# Nanobody Substitutions Against a YabP/YqfC Family Sporulation Protein

The target, a YabP/YqfC family sporulation protein from Eubacteriales: MKEKLPKIQLPRENNLAIYTPRIILQRNRQAIVEGCERILIYDENMIRLQAKKQEICFYGSGLSLQSFQAKSMIIAGTIDKIEYFG

The starting nanobody, numbered sequentially like the target: QVQLVESGGGLVRPGGSLRLSCAASGSTEGIIRMGWYRQAPGKQRELVARISSYGYIKYADSVKGRFTISRDNAKNAVYLQMNSLKPEDTAVYYCNALTWDGTDYDYWGQGTQVTVSS

All structures and binding outcomes here were computed, and none was checked by experiment.

## 1. Positions 52 and 102

The first mutant had aspartate in place of the nanobody's Ser52, which grazed target Leu40 and Ile41, and alanine in place of Gly102, whose backbone hydrogen-bonded to target Ser67. Predicted affinity was greatly reduced. The complex could not be modelled reliably, leaving the cause unclear.

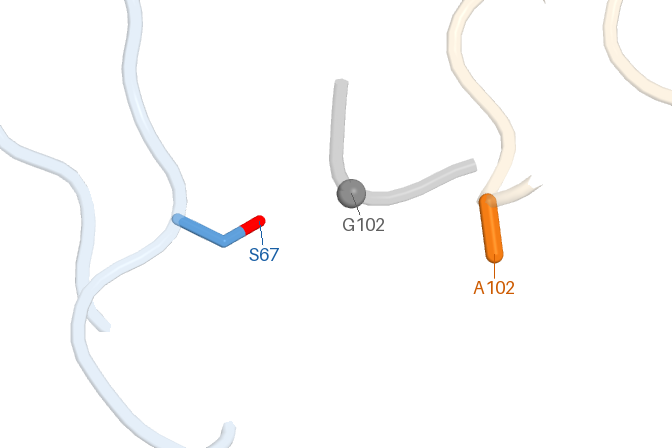
Alanine in place of Gly102, overlaid on the earlier pose near Ser67, with old side chains gray, new ones orange and target residues blue. Dashes in these pictures mark polar contacts in a single prediction; the discussion ignores those that don't recur across predictions.

## 2. Positions 33, 100 and 101

Glutamine stood in place of Arg33, phenylalanine in place of Trp100, and glycine in place of Asp101. Arg33 had bonded to the target's Tyr42 backbone and Asp43, Trp100 had covered a largely hydrophobic patch including Ile39, Leu65 and Met73, and Asp101 had no steady partner. The predicted verdict was strongly destabilizing for binding. No trustworthy pose emerged to separate their effects.

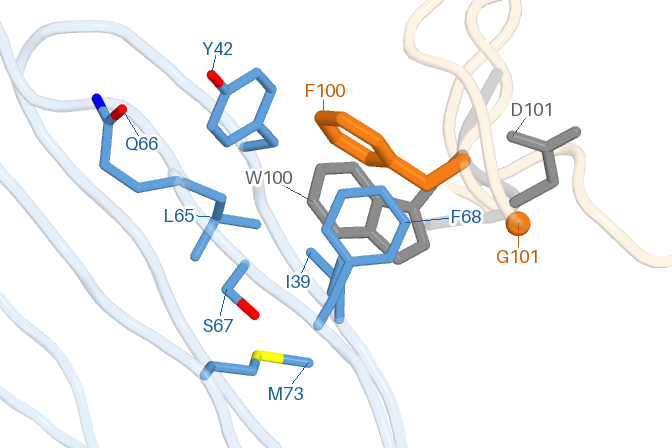
Phenylalanine in place of Trp100 and glycine in place of Asp101, with target Ile39, Leu65 and Met73.

## 3. Position 104

Leucine went in place of Asp104, a CDR3 residue that hydrogen-bonded to and rested against target Tyr42. The binding prediction was favorable, and this became the working design. Leu104 kept only the packing, while Trp100 lost target Tyr42 and Gln66. A nonpolar side chain probably suited the ring better than a carboxylate, which is costly to strip of water.

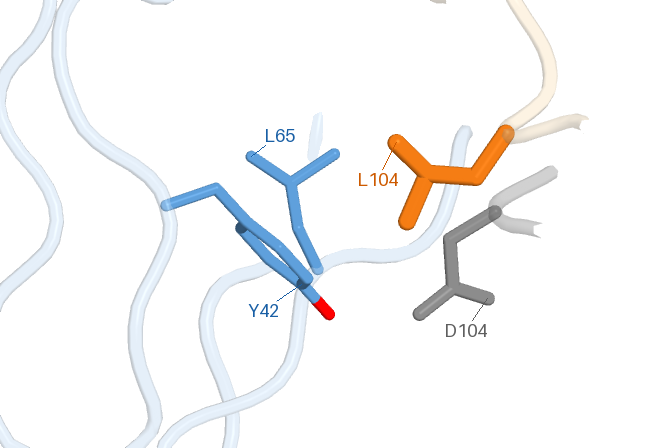
Leucine in place of Asp104, beside target Tyr42 and Leu65.

## 4. Positions 33, 50 and 102

This mutant carried lysine in place of Arg33, glutamine in place of Arg50, and aspartate in place of Gly102. Arg50 had formed salt bridges with target Asp43 and Glu44, and the other two had made their hydrogen bonds to Tyr42 and Ser67. Together they weakened predicted binding. Those hydrogen bonds survived, but Gln50 only brushed Asp43 and the nanobody's Lys58 lost target Glu44, suggesting a poorer hold on the acidic patch.

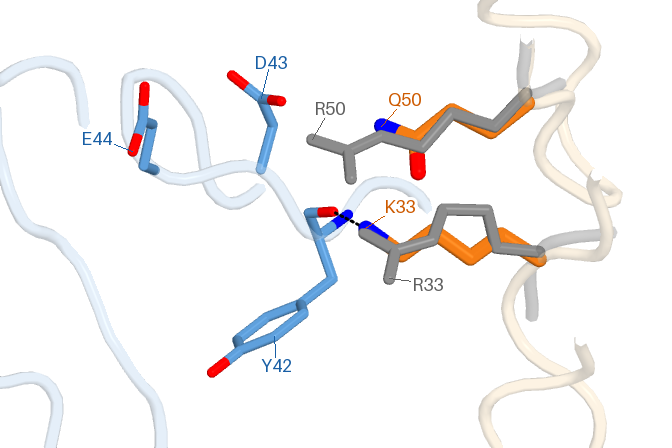
Glutamine in place of Arg50 and lysine in place of Arg33, with target Tyr42, Asp43 and Glu44.

## 5. Positions 52 and 56

Aspartate returned in place of the lightly touching Ser52, with tryptophan in place of Tyr56, which lay against target Ile41, Asp43 and Met46. Grafting these onto the working design loosened its predicted grip. Trp56 kept the same partners and Asp52 pressed against Ile41. Charge on a hydrophobic surface, or the bulkier ring, may have been responsible.

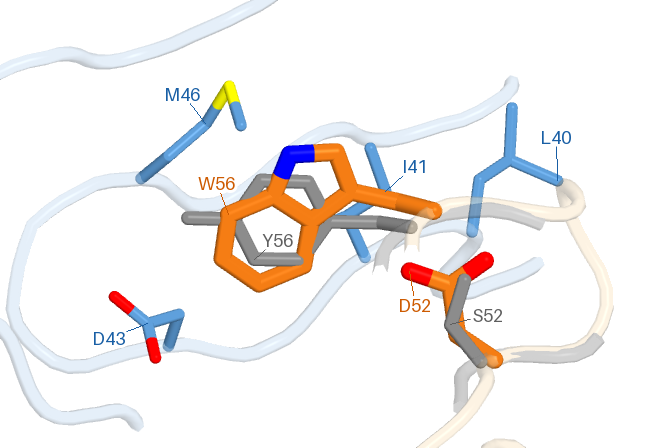
Tryptophan in place of Tyr56 and aspartate in place of Ser52, with target Ile41, Asp43 and Met46.

## 6. Position 32

Methionine went in place of Ile32, a CDR1 residue resting on target Ile39. The expected effect on affinity was detrimental. Met32 touched the same residue, so the contacts offered no explanation, although a flexible chain generally pays more to be held still.

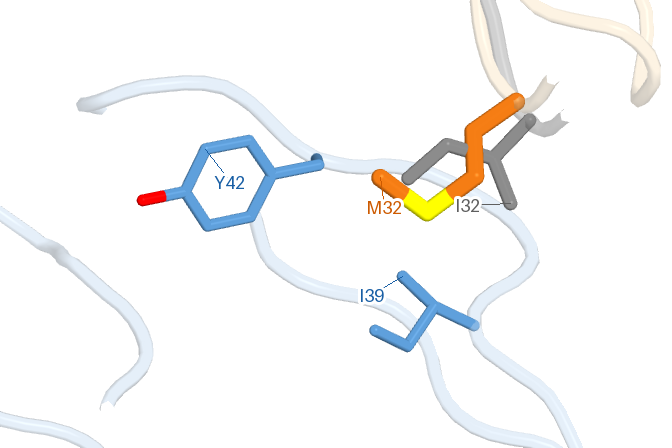
Methionine in place of Ile32, near target Ile39 and Tyr42.

## 7. Positions 50, 54, 102 and 104

Tyrosine stood in place of Arg50, phenylalanine in place of Tyr54, threonine in place of Gly102, and arginine in place of Leu104. The originals had engaged, respectively, the target's acidic pair; Leu40, Ile41, Arg48 and Glu55; Ser67; and Tyr42. Predicted affinity fell sharply. Without a dependable model of the complex, no single substitution could be blamed.

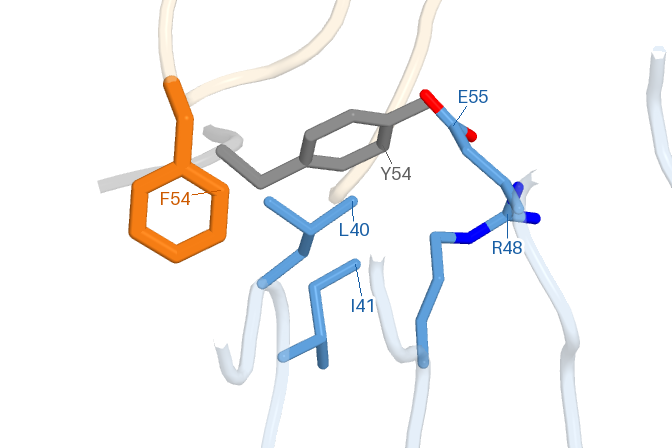
Phenylalanine in place of Tyr54, with target Leu40, Ile41, Arg48 and Glu55.

## 8. Positions 50 and 100

Tyrosine in place of Arg50, the partner of target Asp43 and Glu44, was paired with phenylalanine in place of Trp100, which covered target Ile39, Leu65, Ser67 and Met73. The computed verdict was stabilizing, and both entered the working design.

Tyr50 hydrogen-bonded to and leaned on Asp43, while Phe100 met Ile39, Leu65 and Phe68. Closer hydrophobic fit may have outweighed lost polar contacts, including Gly102's bond to Ser67. Both substitutions had appeared in much poorer mutants, showing how a group can obscure its members.

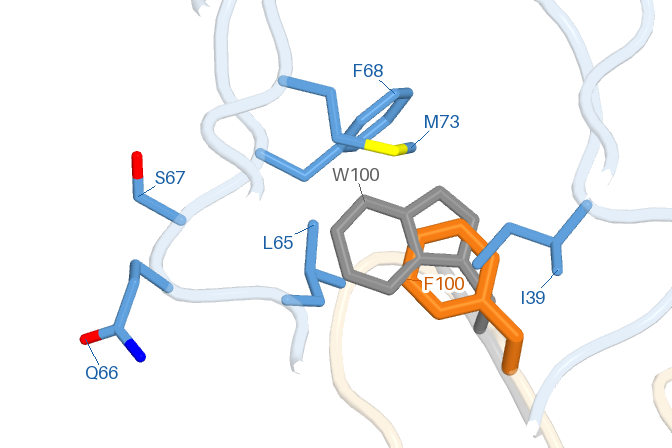
Phenylalanine in place of Trp100, with target Ile39, Leu65 and Phe68.

## 9. Positions 50 and 54

Isoleucine went in place of Tyr50, hydrogen-bonded to target Asp43, and leucine in place of Tyr54, which now rested only on target Leu40. The binding prediction was unfavorable. Leu54 added Ile41, but Ile50, unable to donate a side-chain hydrogen bond, scarcely reached Asp43, a plausible source of the loss.

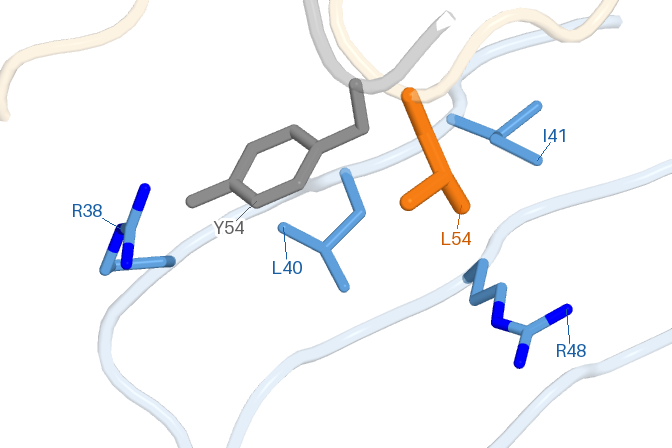
Leucine in place of Tyr54, near target Leu40 and Ile41.

## 10. Position 33

Lysine was tried alone in place of Arg33, which hydrogen-bonded to the backbone of target Tyr42. This left predicted binding about as it was, and arginine stayed. Lys33 made the same bond, so either donor apparently served.

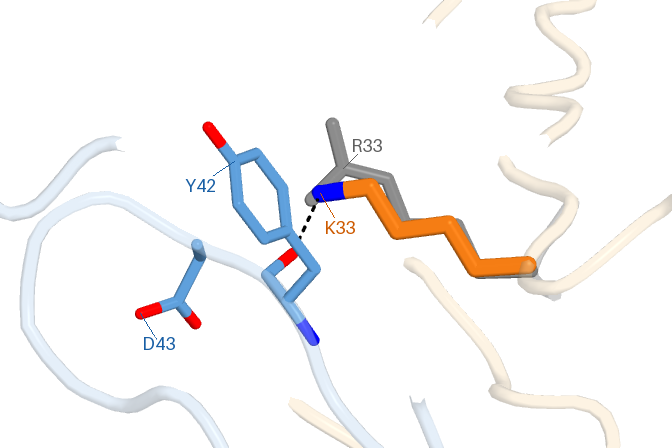
Lysine in place of Arg33, beside target Tyr42 and Asp43.

## 11. Position 58

Arginine went in place of Lys58, then salt-bridged to target Asp43. Grafting it on left the predicted grip essentially unchanged, and it was not retained. Arg58 kept that bridge and also reached Glu44 and Asn45, so additional polar contacts did not guarantee a gain.

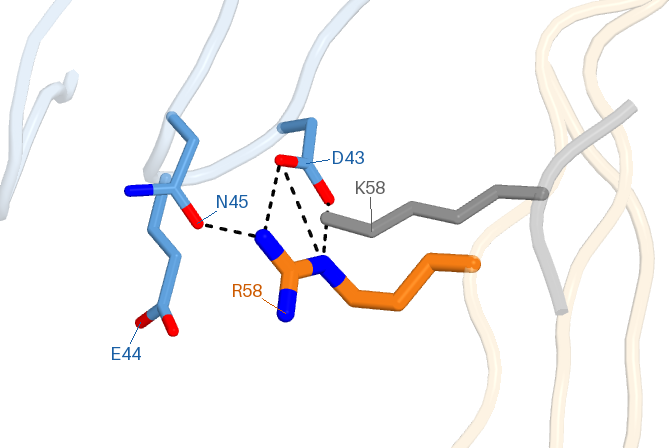
Arginine in place of Lys58, with target Asp43, Glu44 and Asn45.

## 12. Positions 50, 56 and 100

Arginine in place of Tyr50 and tryptophan in place of Phe100 restored the starting residues facing target Asp43 and the Ile39 patch. Glutamate also went in place of Tyr56, which lay on target Ile41 and Met46. The expected effect on affinity was detrimental. Arg50 recovered its salt bridges, but Trp100 missed Leu65 and Phe68, and Glu56 missed Met46. Lost hydrophobic contact probably mattered more.

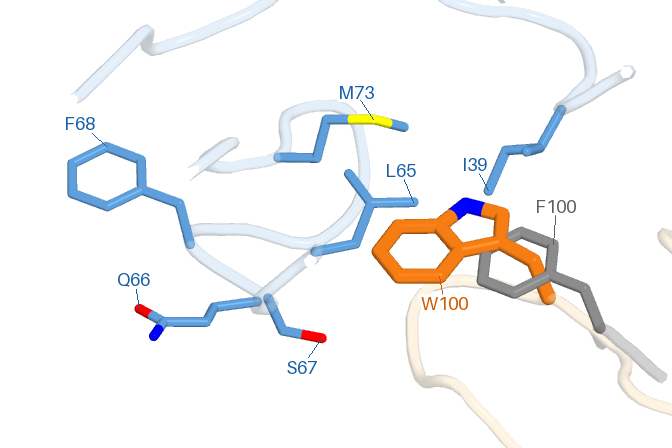
Tryptophan in place of Phe100, with target Ile39, Ser67 and Met73.

## 13. Position 56

Isoleucine alone stood in place of Tyr56, which spanned target Ile41 and Met46. Predicted affinity was greatly reduced. Ile56 retained only Ile41, and Tyr50 stopped packing against target Asp43. The site seemed to need tyrosine's reach and shape, beyond mere hydrophobicity.

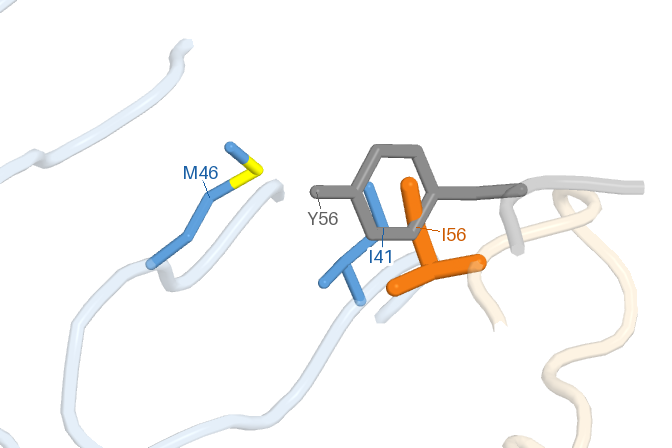
Isoleucine in place of Tyr56, with target Ile41 and Met46.

## 14. Positions 50, 54 and 102

This mutant had lysine in place of Tyr50, aspartate in place of Tyr54, and tyrosine in place of Gly102. The originals had touched target Asp43, Leu40 and, faintly, Phe68. The predicted verdict was destabilizing. Lys50 bridged to Asp43 and Glu44 and Tyr102 lay on Phe68, but Asp54 brought charge against Ile41, perhaps offsetting those gains.

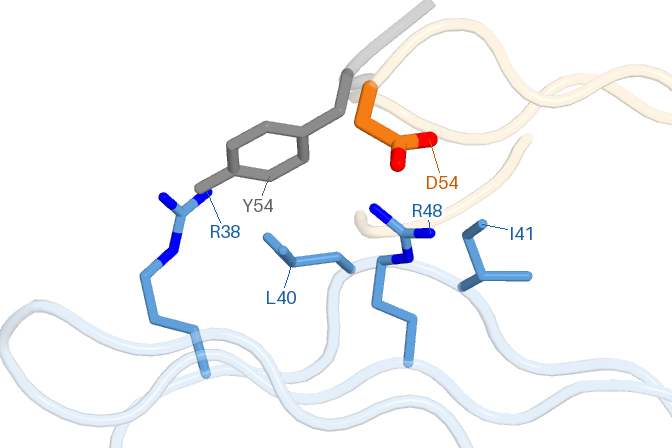
Aspartate in place of Tyr54, near target Leu40 and Ile41.

## 15. Positions 54 and 102

Tryptophan went in place of Tyr54, on target Leu40, and methionine in place of Gly102, at the fringe of target Phe68. The binding prediction was unfavorable. Trp54 added Ile41 and Arg48, while Met102 remained marginal. The contacts did not explain the decline, though losing glycine may have strained CDR3.

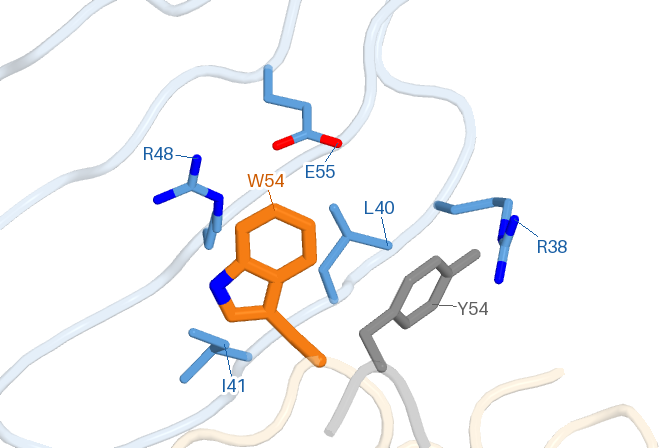
Tryptophan in place of Tyr54, with target Leu40, Ile41 and Arg48.

## 16. Positions 53, 54 and 58

Threonine stood in place of Ser53, which had no steady partner, valine in place of Tyr54, on target Leu40, and arginine in place of Lys58, paired with target Asp43. These strengthened predicted binding and joined the working design.

Thr53 stayed clear, Val54 met Leu40 and Ile41, and Arg58 added Asn45. Tyr56 gained a hydrogen bond to Asp43, although Phe100 lost Phe68. Since Arg58 alone had been neutral, valine's compact hydrophobic fit was a plausible but unisolated contributor.

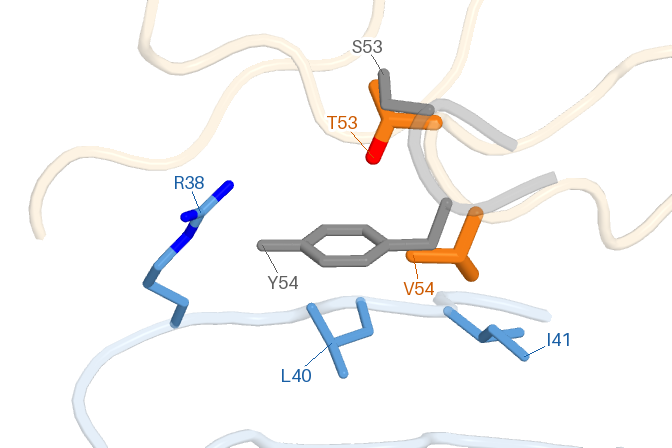
Valine in place of Tyr54 and threonine in place of Ser53, near target Leu40 and Ile41.

## 17. Positions 52 and 100

Proline went in place of Ser52, skimming target Leu40 and Ile41, and glycine in place of Phe100, seated on target Ile39, Leu65 and Met73. Grafting these on severely loosened the predicted grip. No reliable pose was obtained. Removing the ring probably left the hydrophobic patch uncovered, and proline may have distorted CDR2.

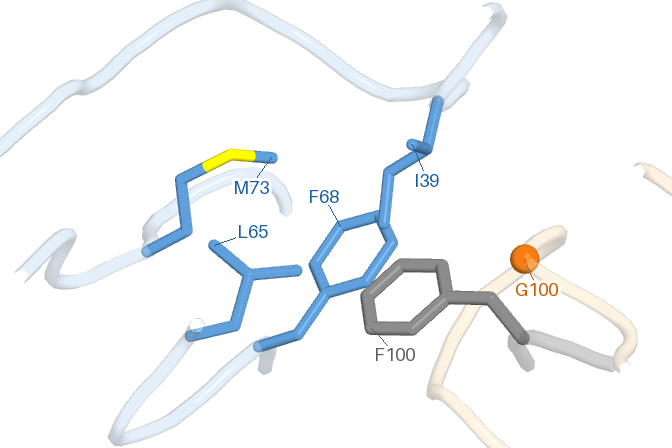
Glycine in place of Phe100, with target Ile39, Leu65, Phe68 and Met73.

## 18. Positions 30, 101, 103 and 105

Asparagine stood in place of Gly30, leucine in place of Asp101, glycine in place of Thr103, and threonine in place of Tyr105. None of the originals steadily touched the target. The expected effect on affinity was beneficial, and all were kept. The newcomers made no lasting contact either, but Phe100 regained target Phe68, suggesting an indirect effect through loop shape.

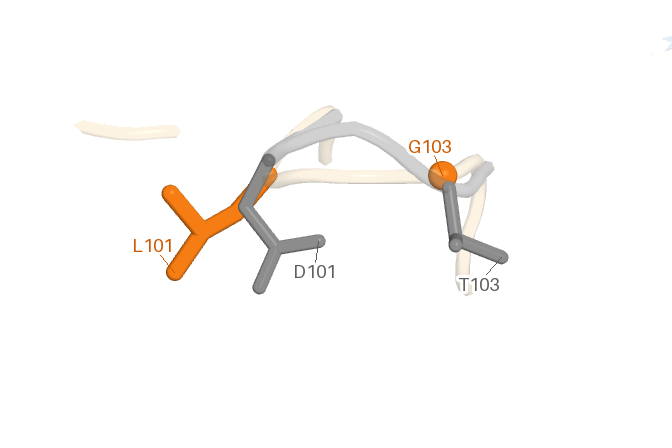
Glycine in place of Thr103 and leucine in place of Asp101, with no target residue near enough to draw.

## What the predictions favored

Mutant 18 was the best design overall, with a confidently modelled interface and far better predicted binding than the start.

Its sequence: QVQLVESGGGLVRPGGSLRLSCAASGSTENIIRMGWYRQAPGKQRELVAYISTVGYIRYADSVKGRFTISRDNAKNAVYLQMNSLKPEDTAVYYCNALTFLGGLTDYWGQGTQVTVSS

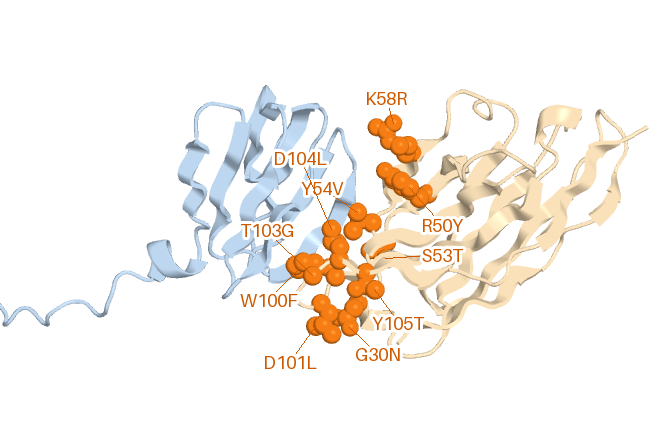
The final complex, with the target pale blue, the nanobody pale orange and substituted side chains as orange spheres.

The predictions favored hydrophobic cover for the target's strands: nanobody Ile32 on Ile39, Val54 on Leu40 and Ile41, Leu98 and Leu104 on Tyr42, and Phe100 on Ile39, Leu65, Phe68 and Met73. Tyr56, spanning target Ile41 and Met46, was especially sensitive to replacement.

For polar contacts, they favored arginine or lysine at nanobody position 33 for the Tyr42 backbone, and Tyr50, Tyr56 and a basic residue at 58 around target Asp43. Extra salt bridges brought no dependable gain.

They disfavored methionine at 32, isoleucine at 56 and, relative to leucine, aspartate at 104. Every mutant that replaced Ser52 or Gly102, put charge at 54 or removed the ring at 100 also fared worse, although those substitutions were never tested alone.